Biochemist: How does an antibody grip a site made largely of loops, where acidic and basic side chains sit among exposed backbone groups that water already satisfies? The target is a domain of the cation-independent mannose-6-phosphate receptor, and the binder is an antibody Fv.

The target sequence is: LLCGVSDGKQRFDLSALARHSELEQNWEAVDGSQREAEKKHFFINICHRVLQTGQARGCPEDAAVCAVDKNGSKNLGRFISSPTREKGNIQLSYSDGDECGGGQKIITNITLMCKPGDLESAPVLTTSRADGCFYEFEWRTAAACVL

The starting Fv is: VH: QVQLVQSGAEVKKPGASVKVSCKAFGYTFTDYYLHWVRQAPGQGLEWVGWINPNSGGTRYAQKFQGRVTMTRDTSISTAYMELSRLRSDDTAVYYCAREPWYTYGFFDYWGQGTMVTVSS VL: DIQMTQSPSSVSASVGDRVTIACRASQSIRSYLNWYQQRPGKAPQLLIYAASSLQSGVPSRFSGSGSGTDFTLTINSLQPEDFATYYCQQSYRIPYTFGGGTKLEIK

Structure prediction before any mutation:
Amino acid sequence: LLCGVSDGKQRFDLSALARHSELEQNWEAVDGSQREAEKKHFFINICHRVLQTGQARGCPEDAAVCAVDKNGSKNLGRFISSPTREKGNIQLSYSDGDECGGGQKIITNITLMCKPGDLESAPVLTTSRADGCFYEFEWRTAAACVL
Amino acid sequence: QVQLVQSGAEVKKPGASVKVSCKAFGYTFTDYYLHWVRQAPGQGLEWVGWINPNSGGTRYAQKFQGRVTMTRDTSISTAYMELSRLRSDDTAVYYCAREPWYTYGFFDYWGQGTMVTVSS
Amino acid sequence: DIQMTQSPSSVSASVGDRVTIACRASQSIRSYLNWYQQRPGKAPQLLIYAASSLQSGVPSRFSGSGSGTDFTLTINSLQPEDFATYYCQQSYRIPYTFGGGTKLEIK
């Protein structure tokens, strides 16, 4: 598996966003559509499983995205596919998450968009499908810029 | 008033099993993780594992994996811990303890403890 | 597993004394450190959570400090009811682990 993509002309590397050490912290997003006490919290890593520490300590071992709420934690997808180019952006598709009904497993897509000079940004939840089987995040970051 | 009430003391022989209960009062049972912590006589505290009473999901410390089973019955707000293939070094007071969700992982209320004695 | 080392293992002190108990984690646990008091024959009771936050109903003579790997519980002006065993506990990762305890005895 690669943590980058090339289209023959341009090369991209997402490795700066990966968190490997328990001294680091997962990337986080919150579903702001909920009351504070009912909020769903997302822990995200790039090209690596979520670090099982702090508020993510109960996350499933192989989750690359983990959702935590009052009902427990869920695997929202694993890093088992390399990033791809999608409409001028980079897409990371995490699949084979927890079961979500009808024999389906949760998939999460992260669309990373170049924003020069910004490595302090965070992913933003843009889609949470009603059946609980699909999530999308957008992330504007310098790490998504051409090398 | 929040209270956790545990079953009474048990005396067992090596190789047997024990099942300890913990009944919750004064709060919504399914809104908090329930943990089991043991303390051998004159010794410190040792975490055994947790159960999420809402989902039934469990996590156990490695040394108990394969010998411990944590369950619950939400209709009577009661959690259970069963420890099998008992040995003399399992002699301890077993506590249940409540952890509020999405916090720093502290135990704000504890049961009174259940003494389990394993002797040949 | 994260090992929690507590010192001293016991301390003798008089009513009115100030006592400091140390707890060290084998790796950073940020502020995921809690303190409990256990009186003889009783279950532990929460004193401090998140390194420095005082649990409701706990006297202000108790305070906690630290982050990362080094933590301290301080008891100012000891009272007779403070003679007990004190435990630190990390909740940064599973399995949760406790320090070995500090027994505080009357001099």

Structural biologist: It has to replace that water with well-placed partners. Numbering sequentially along each chain, heavy Asp31, heavy Glu99 and light Arg93 start out paired with target Lys70, Arg57 and Glu22, respectively. All structures and outcomes here are computed rather than measured, so real binding may differ.

Biochemist: With that Fv as the template, what does heavy Asn54Thr in CDR-H2 do alongside light Arg30Thr/Tyr32Gln in CDR-L1?

Structural biologist: The mutant ranks far lower, and the template stays. Originally, heavy Asn54 hydrogen-bonds to target Asn71 and light Arg30 to target Gln25, while light Tyr32 covers target Gly54 and bonds to the Gln55 backbone. The smaller replacements may fall short, but the mutant cannot be placed reliably on the target, and no single change can be blamed.

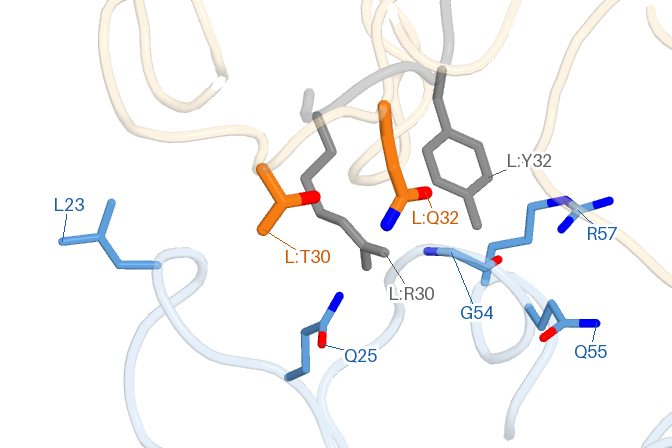
Light Arg30Thr/Tyr32Gln is shown near target Gln25, Gly54 and Gln55, with old side chains gray, new ones orange and target residues blue. Dashes in these pictures mark polar contacts in a single prediction; a bond that most other predictions lack is treated as absent in the text.

Biochemist: What about heavy Leu34Met in CDR-H1?

Structural biologist: It ranks about level and is not kept. Neither hydrophobic side chain makes steady contact with the target. Elsewhere, heavy Trp101 gains a hydrogen bond to the target Asp69 backbone while heavy Asn54 loses its bond to target Asn71, among other shifts that may cancel.

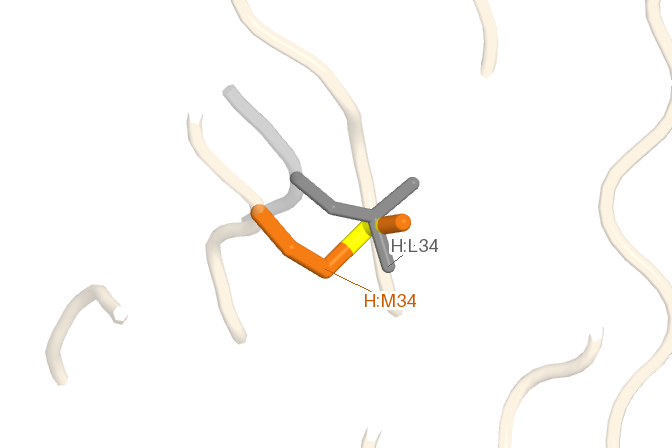
Heavy Leu34Met is shown with no target residue close enough to draw.

Biochemist: And light Tyr92Trp in CDR-L3?

Structural biologist: That is computed to be neutral, so tyrosine stays. Either ring rests against target Thr53 and Gly54, and the backbone-to-backbone bond with Gly54 survives. The hydrogen bond to the target Glu22 backbone disappears at no evident cost.

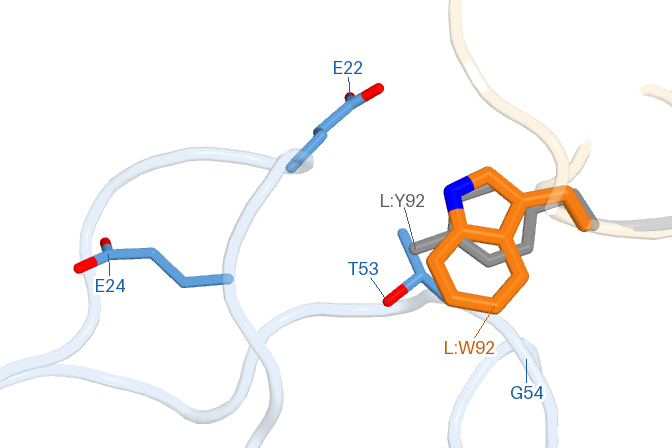
Light Tyr92Trp is shown beside target Glu22, Thr53 and Gly54.

Biochemist: How does heavy Thr103Ser in CDR-H3 fare with light Arg30Tyr?

Structural biologist: The pair outperforms the template in silico and replaces it. Serine lacks threonine's methyl group but keeps the hydrogen bonds from its own backbone to target Gln55 and Arg57. Light Tyr30 lies against target Gln25 as arginine does, but bonds to the Leu23 backbone instead of Gln25. Less bulk in CDR-H3 or the new ring could help; their effects cannot be separated.

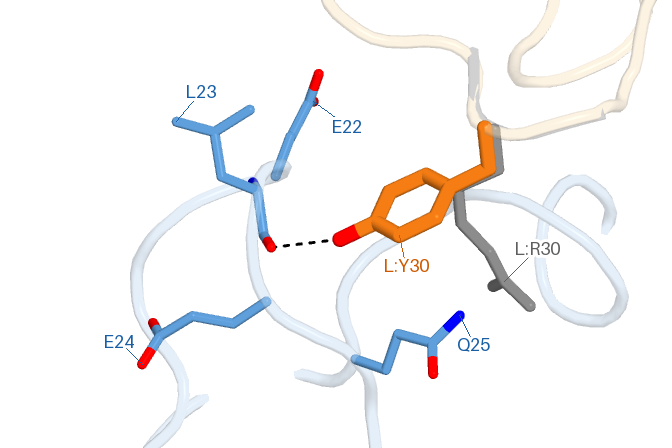
Light Arg30Tyr is shown with target Glu22, Leu23, Glu24 and Gln25.

Biochemist: What happens with light Arg24Gln in CDR-L1?

Structural biologist: The ranking hardly moves, and the template stands. Neither residue steadily touches the target, so this positive charge seems to matter little.

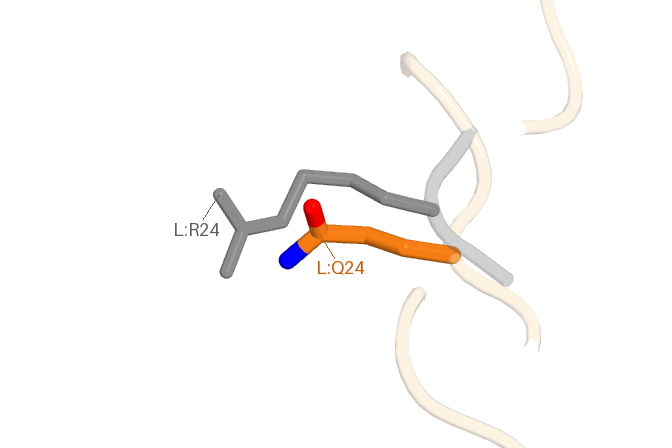
Light Arg24Gln is shown without target residues, as none lies near enough.

Biochemist: And heavy Arg59Met in CDR-H2?

Structural biologist: It roughly ties with the template and is set aside. Methionine keeps the contact with target Gly58 but cannot donate arginine's hydrogen bonds to the Gly58 and Cys59 backbone. Those bonds may barely repay the cost of stripping water from arginine.

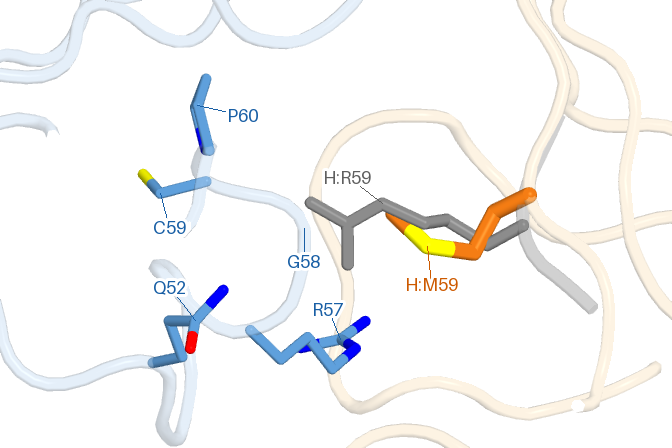
Heavy Arg59Met is shown near target Gly58, Cys59 and Pro60.

Biochemist: What does light Ser28Tyr do in CDR-L1?

Structural biologist: It makes no clear computed difference, so serine remains. Serine only grazes target Leu23, whereas tyrosine settles against it. Meanwhile heavy Trp101 loses contact with target Val68, which might offset the added hydrophobic contact.

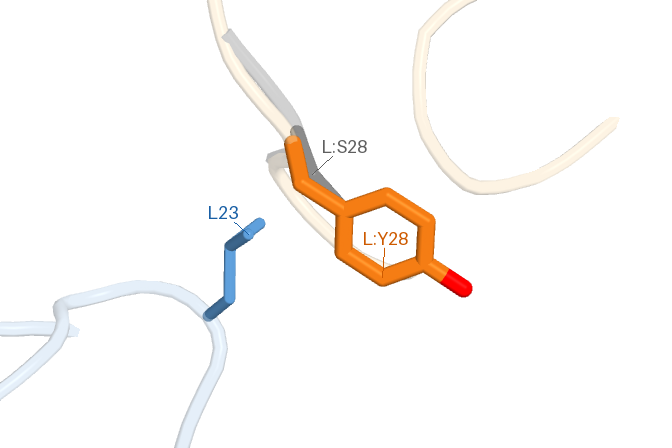
Light Ser28Tyr is shown beside target Leu23.

Biochemist: How about light Arg93Lys in CDR-L3?

Structural biologist: This change is computed to be favorable and enters the template. Both residues lie against target Glu22 and form a salt bridge with it. Lysine's compact charged tip may suit that carboxylate better, but the unchanged contacts do not explain the gain.

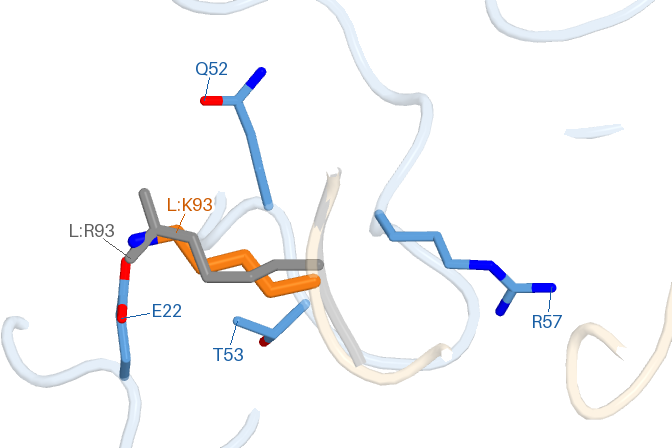
Light Arg93Lys is shown with target Glu22, Gln52, Thr53 and Arg57.

Biochemist: What comes of combining light Arg24Gln/Tyr92Trp?

Structural biologist: The mutant ranks about the same, and neither change is kept. Light Gln24 stays out of the interface. Light Trp92 reproduces tyrosine's contacts, this time including the bond to the target Glu22 backbone, so the rings look largely interchangeable.

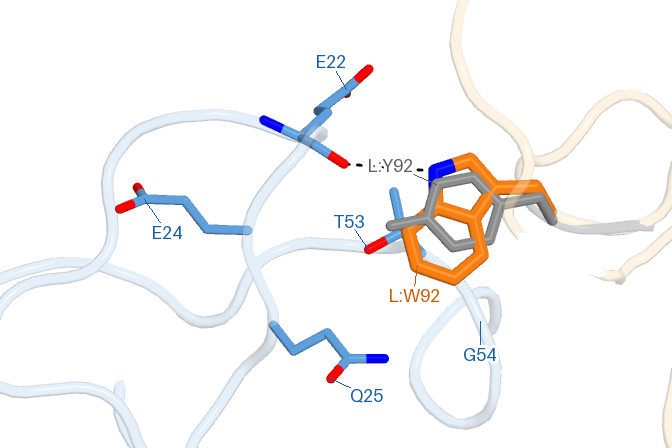
Light Tyr92Trp, from the double mutant, is shown near target Glu22, Thr53 and Gly54.

Biochemist: And light Tyr92Trp alone on this template?

Structural biologist: It underperforms slightly in silico and is dropped. Its own contacts are preserved, while heavy Tyr102 leaves target Val68 and gains a bond to target Glu28. The previous mutant also loses that Val68 contact, so the small decline has no clear cause.

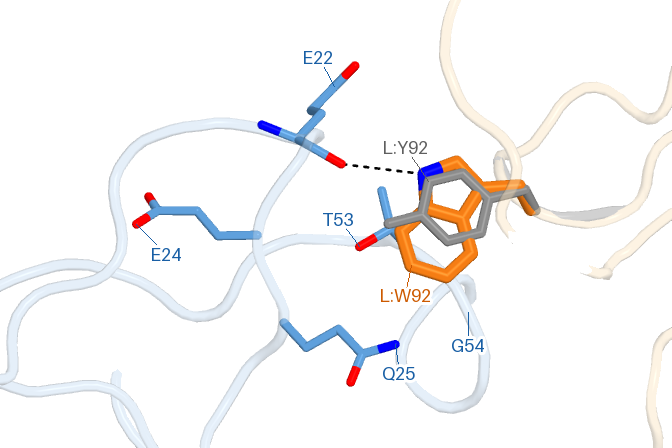
Light Tyr92Trp is shown with target Glu22, Gln25, Thr53 and Gly54.

Biochemist: Suppose light Tyr92Trp comes with heavy Ser55Lys in CDR-H2?

Structural biologist: That is computed to be neutral, leaving the template as it is. Heavy Ser55 hydrogen-bonds to the target Asn71 backbone, whereas the longer lysine simply leans on that residue, apparently a tolerable trade. Tryptophan again keeps tyrosine's contacts.

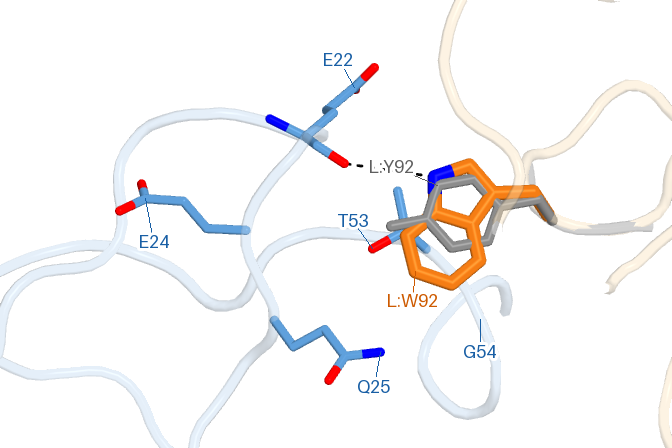
Light Tyr92Trp, from the mutant carrying heavy Ser55Lys, is shown near target Glu22, Thr53 and Gly54.

Biochemist: What about light Tyr30Arg/Ala50Lys/Tyr92Trp, spanning all three light CDRs?

Structural biologist: It ranks slightly higher and becomes the template. The restored light Arg30 keeps tyrosine's contacts with target Leu23 and Gln25 and adds a bond to the Glu24 backbone, as suits a side chain with several donors. Light Trp92 stays against target Thr53 and Gly54 but loses the Glu22 bond. Light Lys50, like alanine, makes no steady contact. Extra positive charge may complement target Glu22 and Glu24, though no single change can take the credit.

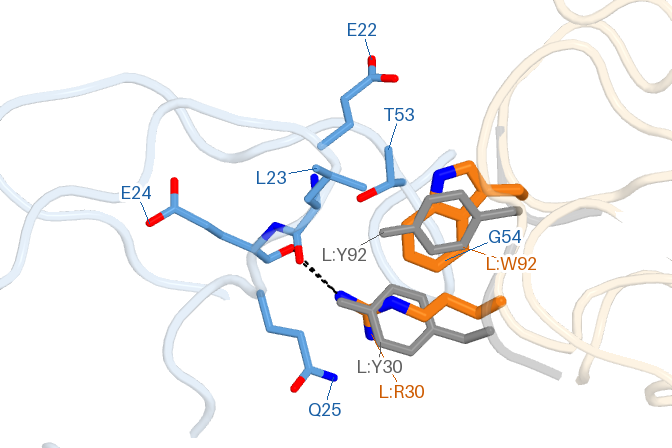
Light Tyr30Arg/Tyr92Trp is shown with target Glu22 through Gln25, Thr53 and Gly54.

Biochemist: How does heavy Ser103Gln fare?

Structural biologist: It is computed to be unfavorable, so serine stays. Its backbone still bonds to target Gln55 but no longer to Arg57, and light Ile94 also loses touch with that arginine. Since threonine and serine both preserve the bond, the longer glutamine probably disturbs the loop's fit.

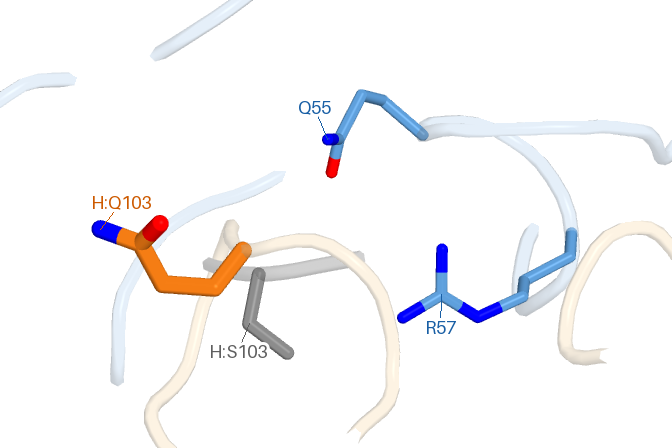
Heavy Ser103Gln is shown beside target Gln55 and Arg57.

Biochemist: And heavy Glu99Tyr, also in CDR-H3?

Structural biologist: The mutant underperforms by a wide margin in silico and is discarded. The salt bridge to target Arg57 becomes a hydrogen bond from a bulky, neutral side chain, which likely leaves the arginine's charge poorly compensated. Heavy Asp31 also loses its salt bridge to target Lys70, suggesting a wider shift.

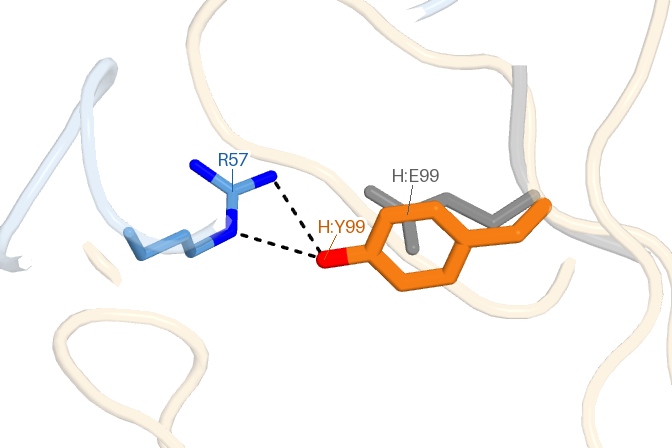
Heavy Glu99Tyr is shown near target Arg57, with the old binder laid onto the new pose.

Biochemist: Which design is best overall?

Structural biologist: The one carrying heavy Thr103Ser and light Ala50Lys/Tyr92Trp/Arg93Lys, with light position 30 back at arginine. It ranks far higher than the starting Fv, and its interface is predicted with confidence.

Its sequence is: VH: QVQLVQSGAEVKKPGASVKVSCKAFGYTFTDYYLHWVRQAPGQGLEWVGWINPNSGGTRYAQKFQGRVTMTRDTSISTAYMELSRLRSDDTAVYYCAREPWYSYGFFDYWGQGTMVTVSS VL: DIQMTQSPSSVSASVGDRVTIACRASQSIRSYLNWYQQRPGKAPQLLIYKASSLQSGVPSRFSGSGSGTDFTLTINSLQPEDFATYYCQQSWKIPYTFGGGTKLEIK

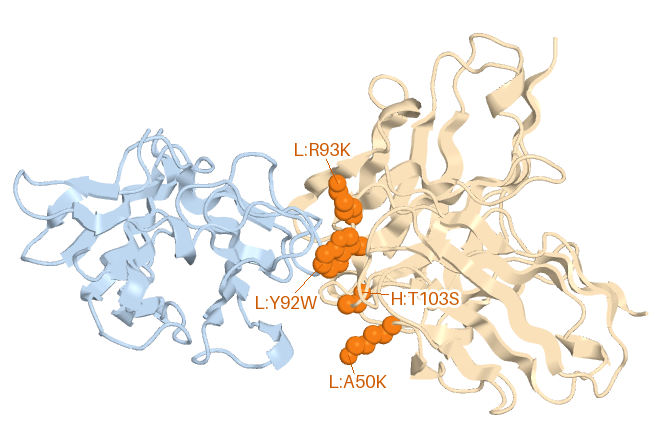
The whole final complex is shown with the target pale blue, the binder pale orange and side chains that differ from the start as orange spheres.

Biochemist: So what does this target want from a binder?

Structural biologist: The predictions favor matched charges: heavy Glu99 for target Arg57, heavy Asp31 for target Lys70, and lysine over arginine at light 93 for target Glu22. Target Arg57 looks central, held also by light Tyr96 and the backbones of light Ser91 and a small residue at heavy 103.

Aromatic rings cover the nearby surface: light Tyr32 and either tyrosine or tryptophan at light 92 over target Gly54, and heavy Trp101 and Tyr102, neither of them varied, around target His41. Light 30 accommodates arginine or tyrosine, both able to reach the target backbone with a hydrogen bond.

Changes at light 24 and 28 or heavy 34, 55 and 59 offer little computed benefit. The predictions argue against shrinking heavy 54 and light 30 and 32 together, lengthening heavy 103 to glutamine, or trading the acid at heavy 99 for a neutral ring.